# Tuning a minibinder against a Methylophaga homeodomain-type protein

The surface covered by this binder ran across several helices of the homeodomain phBC6A51-type domain-containing protein from Methylophaga sp. It combined a largely nonpolar stretch, rich in alanine, leucine and isoleucine, with the end of an early helix and an acidic C-terminal tail. The binder, 63 residues long, met it with two helices joined by a loop.

Target sequence: MEKASSLRFSPKQRLAAQLLADGVSQSKASQHSEIRVTKQTLNRWSHDPDFQDLVEELRTDLSQQAIEILEKGQRQAAKTVVDAAMGRLDGDKKVLGARLKAALYILDFLKVKKLPSRKSDPSAPQRDVDKLTDDEVDELMED

Starting binder: MKKSKEEVIEELRELKRKLRSKKEKIRKLGKFLPELTEEDEKILLSFARALFQRKFDRILASQ

Computed backbone of the complex, before any changes:
Amino acid sequence: MEKASSLRFSPKQRLAAQLLADGVSQSKASQHSEIRVTKQTLNRWSHDPDFQDLVEELRTDLSQQAIEILEKGQRQAAKTVVDAAMGRLDGDKKVLGARLKAALYILDFLKVKKLPSRKSDPSAPQRDVDKLTDDEVDELMED
Amino acid sequence: MKKSKEEVIEELRELKRKLRSKKEKIRKLGKFLPELTEEDEKILLSFARALFQRKFDRILASQ
Repeated sequence: MEKASSLRFSPKQRLAAQLLADGVSQSKASQHSEIRVTKQTLNRWSHDPDFQDLVEELRTDLSQQAIEILEKGQRQAAKTVVDAAMGRLDGDKKVLGARLKAALYILDFLKVKKLPSRKSDPSAPQRDVDKLTDDEVDELMED
Repeated sequence: MKKSKEEVIEELRELKRKLRSKKEKIRKLGKFLPELTEEDEKILLSFARALFQRKFDRILASQ
């Protein structure tokens, strides 16, 4: 797979694009130990159309990997359900119930087959500076 | 701009709760579907975060 757009960016920029594609906020990505740039610098990168294309490519890769994992899980979950119905799955009813819940969760997750395109949204959040600061948003988004 | 700062904060908190719940469910998948590896779990956690980050950004843009 040719990644010509990734050759135009520094190692810091390529790492930042990967973090943004993985759903890390711009504030946290800018503070990453191997990046360490200002929020203003990262915001400038995120408005560069070529950088946006890199992030979108990485998001597409993430989506494809996640879908493949979920489809693998779906097959295993379907086998588990059939085995339980056929009396082939021994064990505590609570364990069987938990396995069926996991199977149903995989099917619900599969409703999302592709990450939404970022081209219809700004790469950087467009905040009303009179309402929430970057620090306030970061605090709310901490895991 | 009809939403107050307090309304935006509450919407973001609700999305954060939903993301936390989804991450907990993903982390439990390995116990019940052991064919999923730790790397698979990491990928699913990243995917879940990416899904919710777009929703967070839409709420922030709407204030």

All structures and binding effects here were predicted by a model, not measured in experiments. Each candidate was made from, and compared with, the best design up to that point, called the parent sequence. Swaps always refer to the binder.

## I43W+F47L+R49S+Q63E

With I43W+F47L+R49S+Q63E, predicted affinity was far lower, and the starting binder remained the parent. In its second helix, Ile43 had rested against target Gln65, Ala66 and Ile69, Phe47 had sat among target residues including Leu62 and Phe109, and Arg49 had hydrogen-bonded to the backbone of target Asp22. Binder Gln63 had touched the tail. The candidate could not be placed reliably on the target, so no single swap could be blamed.

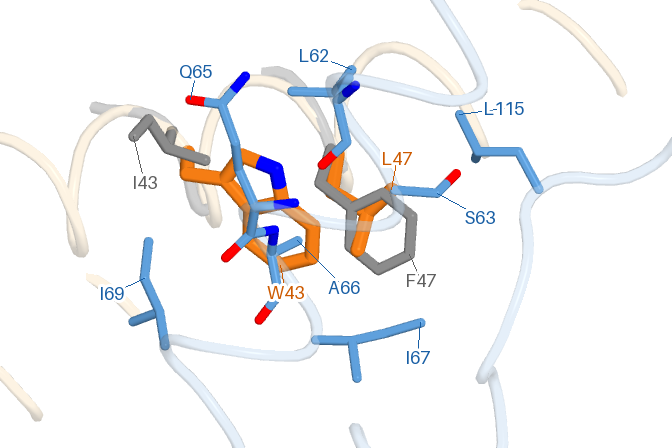
F47L and I43W laid onto the parent's pose near target Leu62, Ala66 and Ile69, with old side chains gray, new ones orange and target residues blue. Only one of the repeated predictions is pictured each time, with dashes for its possible hydrogen bonds; the text follows the consensus of the predictions, so the two can differ.

## L33F+S46R

L33F+S46R was predicted to stabilize the complex, and both swaps were kept. In the binder's loop, Leu33 had only grazed the target, whereas Phe33 settled against target Gln76, Ala77, Ala102, Ala103 and Ile106. On the second helix, Arg46 preserved serine's contacts and added a salt bridge to target Asp22. Fuller nonpolar packing and the new charge pair may both have helped.

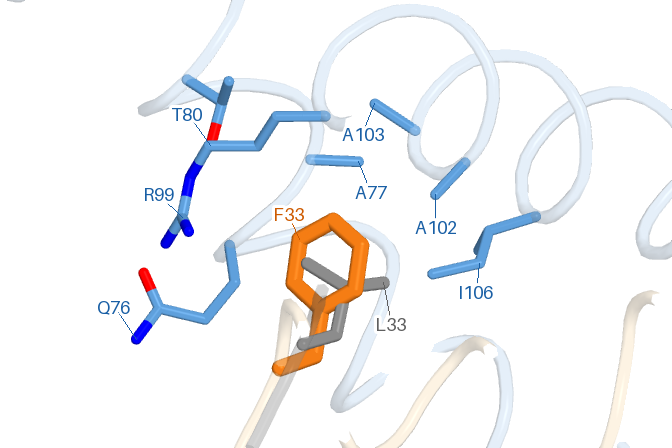
L33F beside target Gln76, Ala77, Ala102, Ala103 and Ile106.

## A50S

Predicted affinity was higher with A50S, which entered the parent sequence. Ala50, in the second helix, had touched target Asp22 and Leu115 and shared a backbone hydrogen bond with Asp22. Serine stayed against Asp22 but bonded to the backbone of target Ala21 instead. A small hydroxyl probably suited this helix end, where backbone carbonyls often lack partners.

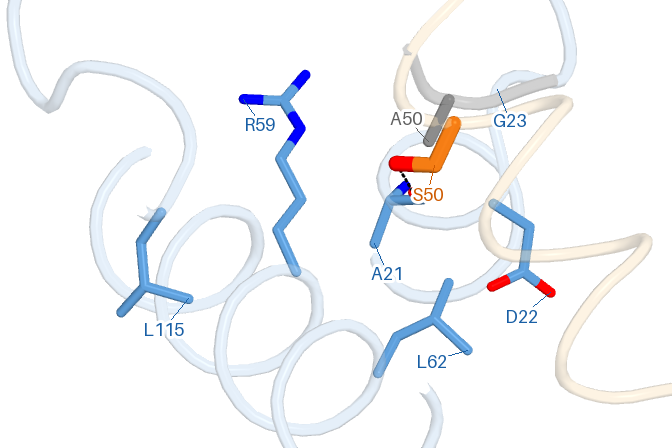
A50S near target Ala21, Asp22 and Leu115.

## L44H

L44H was expected to reduce affinity and was dropped. From the second helix, Leu44 had lain against target Ala66, Ile69 and Leu70. Histidine lost Ile69, although it reached target Phe109 and hydrogen-bonded to target Tyr105. The cost of burying a polar ring in this greasy patch probably outweighed the new bond.

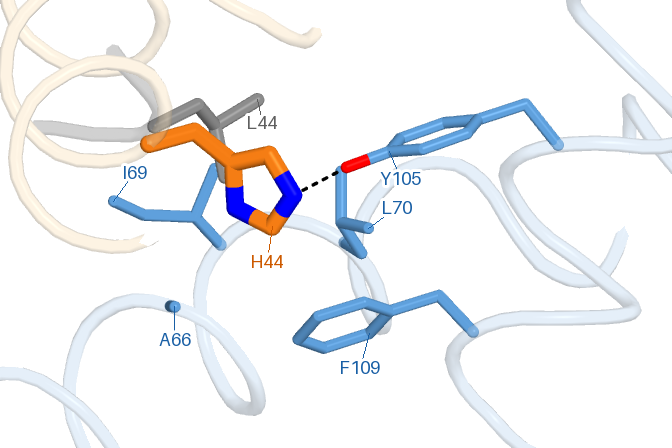
L44H among target Ala66, Ile69, Leu70, Tyr105 and Phe109.

## F33L+R46W

The pair F33L+R46W was predicted to destabilize the complex greatly, leaving the parent unchanged. Back as leucine, binder position 33 had no lasting contact. Binder Trp46 spread onto target Arg59, Ser63 and Leu115 but gave up the salt bridge to target Asp22, and the binder shifted. Both earlier gains had vanished together, so their shares remained unknown.

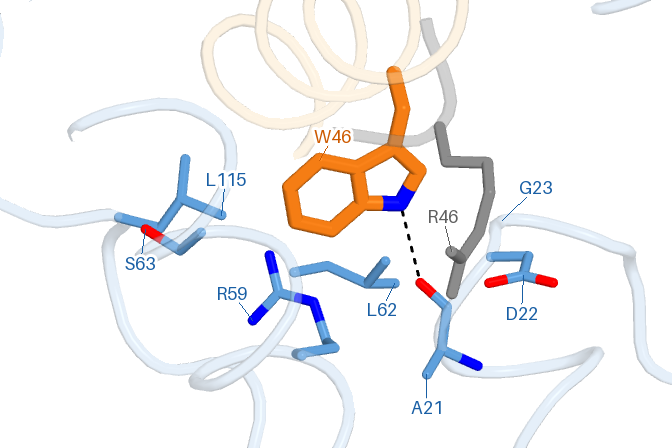
R46W with target Ala21, Asp22, Arg59, Leu62 and Leu115.

## E35D+L44M+R49H+R54L

The candidate E35D+L44M+R49H+R54L had lower predicted affinity and was set aside. Binder Asp35 and Met44 retained their predecessors' partners. Farther along the second helix, His49 lost arginine's salt bridge to target Asp143, and Leu54 lost those to target Glu56 and Asp121. Removing positive charge near these acidic groups may have hurt, though no swap was tested alone.

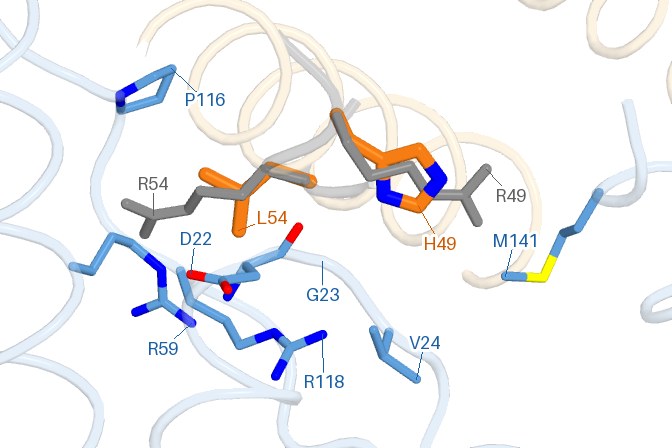
R54L and R49H near target Asp22, Gly23, Arg59 and Arg118.

## L36E

L36E lowered predicted affinity and was not kept. Leu36, in the binder's loop, had leaned on target Lys72. Glutamate might have paired with that lysine, yet it found no consistent partner, suggesting that nonpolar packing served this position better than a nearby opposite charge.

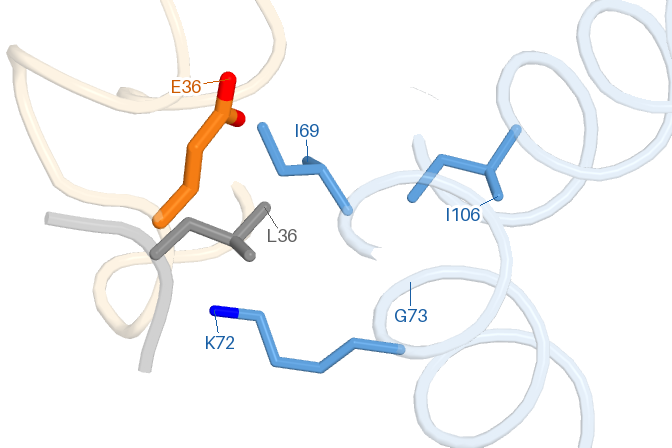
L36E beside target Ile69, Lys72 and Gly73.

## I43F+L60K

Together, I43F+L60K were expected to reduce affinity sharply, and both were discarded. On the second helix, Phe43 widened its reach to target Leu62 and Ala66, while Lys60 lost leucine's contact with target Val137. Binder Ile9 and Lys16 also lost interactions with the tail. A loosened hold there was one plausible cause, and the extra bulk at position 43 another.

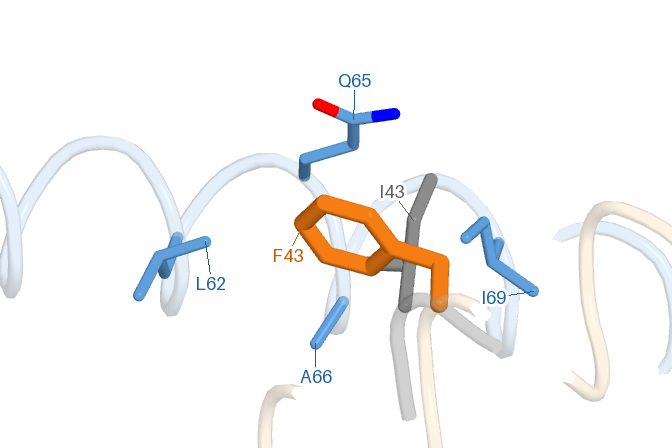
I43F against target Leu62, Gln65, Ala66 and Ile69.

## I9L+L44E

Predicted affinity was much lower for I9L+L44E, so the parent stood. Ile9, in the first helix, had touched target Leu132 and Leu140. No dependable model of the new complex emerged. A charge facing target Ala66, Ile69 and Leu70 would probably be costly, in keeping with L44H, but I9L could also have contributed.

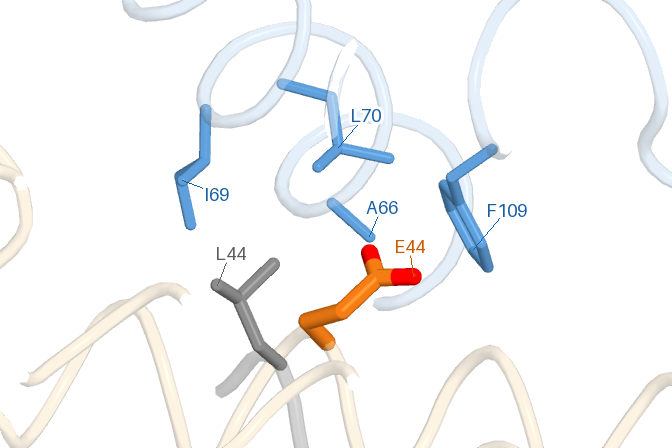
L44E with target Ala66, Ile69, Leu70 and Phe109.

## K5R+K25N

K5R+K25N left predicted affinity about the same and was not adopted. Both first-helix positions kept their roles: Arg5 maintained the salt bridge to target Glu136, and Asn25 still touched target Tyr105. An added hydrogen bond from Arg5 to the backbone of target Lys131 brought no evident benefit.

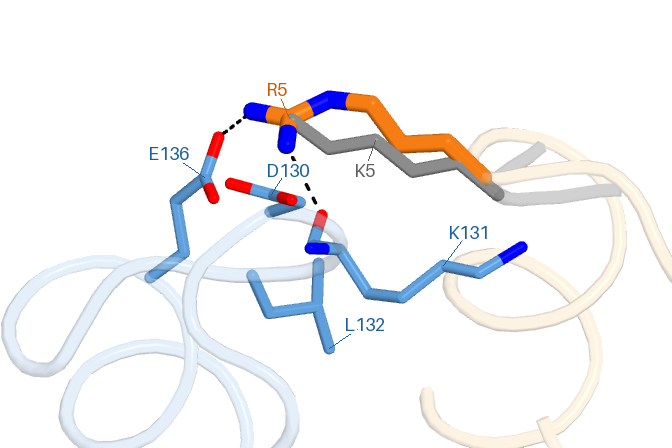
K5R near target Lys131, Leu132 and Glu136.

## L19Y+K28L+L36I+R54Q

The combination L19Y+K28L+L36I+R54Q was expected to enhance affinity and became the parent sequence. In the first helix, Leu28 met target Ala98 and Lys101 where lysine had made no regular contact, while Tyr19, like leucine before it, only brushed target Asp143. Binder Ile36 touched target Ile69 instead of Lys72.

Binder Gln54 surrendered arginine's salt bridges but removed a positive charge from beside target Arg59, so those bridges appeared dispensable. New packing or reduced repulsion could have explained the gain, but the swaps were not separated.

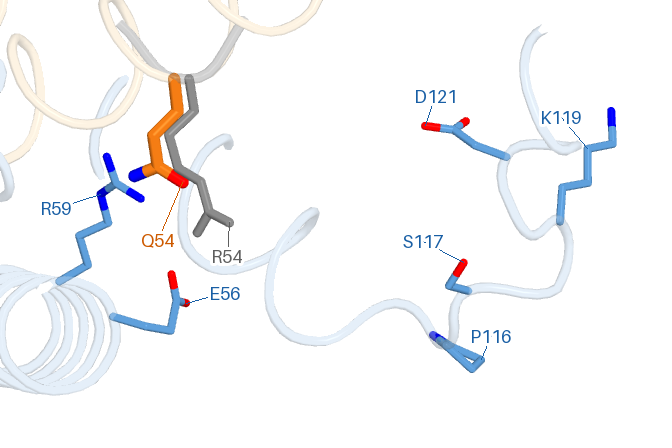
R54Q among target Glu56, Arg59, Pro116 and Asp121.

## E35A

E35A made no appreciable difference to predicted affinity, and glutamate stayed. This loop position hydrogen-bonded to target Lys72 through its own backbone. Alanine preserved both the bond and the packing, which probably explained why the acidic group mattered so little.

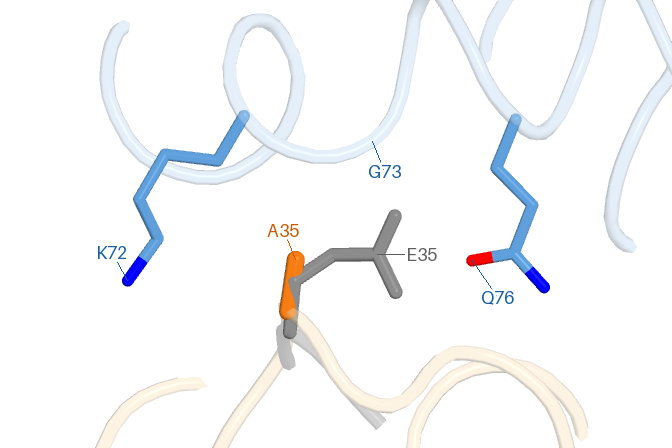
E35A beside target Lys72, Gly73 and Gln76.

## K25N

On its own, K25N was predicted to leave the complex about as stable, and the parent was retained. Binder Asn25 lost lysine's contact with target Lys101 but remained against target Tyr105, suggesting that this position did not need a long, charged side chain.

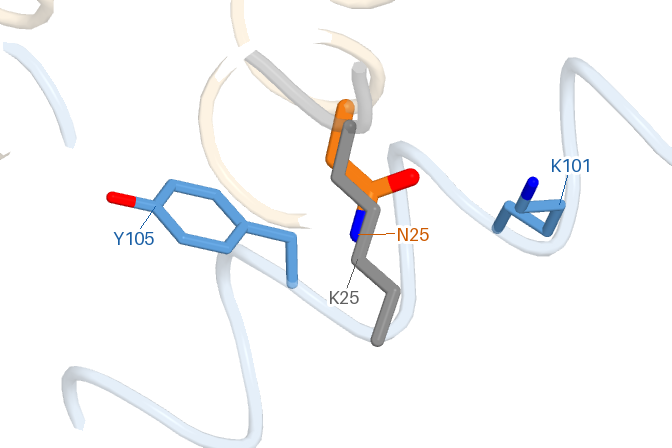
K25N with target Lys101 and Tyr105.

## K25R+L28N+L29K+F47L

K25R+L28N+L29K+F47L was predicted to destabilize the complex severely and was rejected. In the first helix, Arg25 kept only target Tyr105, Asn28 lost target Ala98 and Lys101, and Lys29 lost target Ala102 while bringing a charge beside target Ile106. In the second, Leu47 no longer reached target Ser63 or Phe109. Thinner nonpolar packing on either helix, or both, was the likely cause.

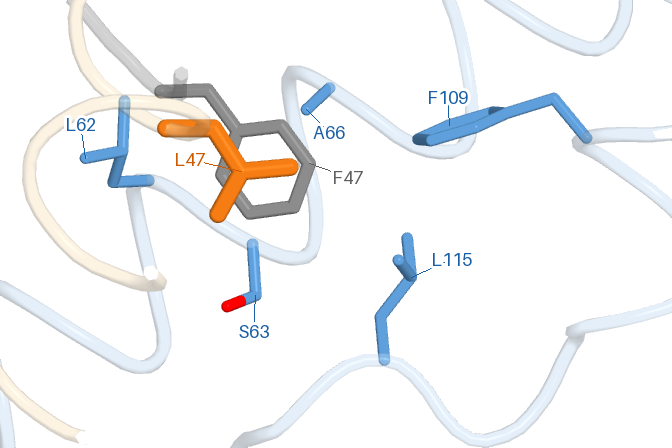
F47L among target Leu62, Ser63, Ala66 and Phe109.

## K25N+E35A

Predicted affinity was essentially unchanged with K25N+E35A, and neither swap was carried forward. Binder Asn25 touched target Lys101 and Tyr105, and binder Ala35 held its backbone bond to target Lys72. The pair behaved much as each swap had separately.

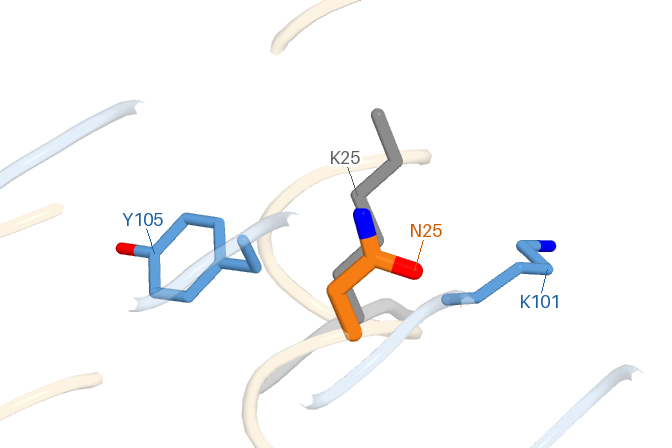
K25N next to target Lys101 and Tyr105.

## L29H+F32L

For L29H+F32L, predicted affinity was lower, and the parent stayed in place. Near the end of the first helix, His29 kept target Ile106 but lost Ala102 and Tyr105, while the smaller Leu32 fell short of target Val95. Neighboring binder Phe33 also lost target Ala77. Added polarity, reduced bulk or both may have loosened this cluster.

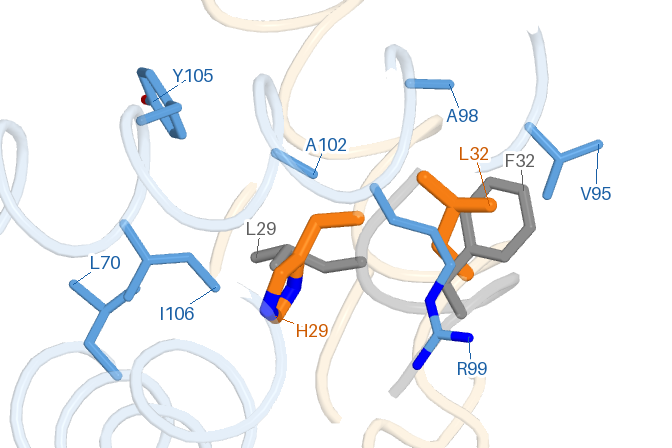
F32L and L29H near target Val95, Ala98, Ala102, Tyr105 and Ile106.

## Q54K

Q54K was expected to have little effect on affinity, and glutamine was retained. On the second helix, lysine exchanged a contact with target Arg59 for a salt bridge to target Glu56. With both charges nearby, gain and loss may have roughly canceled.

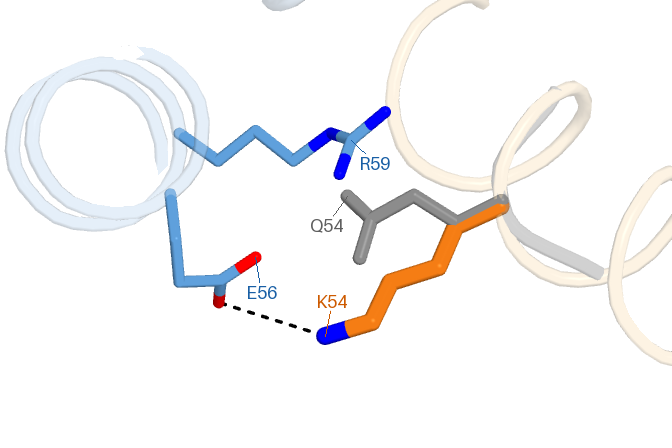
Q54K with target Glu56 and Arg59.

## L19Y+K28L+L33F+L36I+S46R+A50S+R54Q

The best design combined L33F+S46R, A50S and L19Y+K28L+L36I+R54Q. Its predicted affinity was far higher than the starting binder's, and its interface was modeled with confidence.

Final binder: MKKSKEEVIEELRELKRKYRSKKEKIRLLGKFFPEITEEDEKILLRFARSLFQQKFDRILASQ

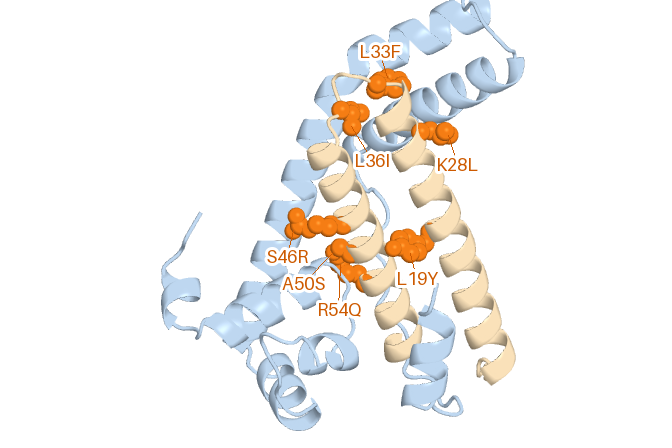
The whole final complex, with the target pale blue, the binder pale orange and side chains that differ from the start as orange spheres.

## What this target wants from a binder

The predictions favored nonpolar side chains along the target's central helices. Binder Leu28, Leu29, Phe32 and Phe33 covered the helix running through target Val95 and Ile106, with Phe33 also reaching target Gln76 and Ala77. Binder Ile36, Ile43, Leu44 and Phe47 covered the stretch from target Leu62 to Leu70. Polar swaps were unfavorable on their own at binder positions 36 and 44. The case against polarity at 28 and 29, smaller residues at 32, 33 and 47, and aromatics at 43 rested on combined swaps.

Around target Ala21 and Asp22, the favored design offered a small hydrogen-bond donor, Ser50, and a positive partner, Arg46. It held the tail with nonpolar Ile9, Leu12, Phe56 and Leu60, supported by Lys5 and Lys16. Binder position 25 tolerated asparagine, 35 alanine, and 54 either glutamine or lysine. Overall, the predictions favored keeping the nonpolar patches filled and avoiding polar groups within them, even ones that offered a new hydrogen bond.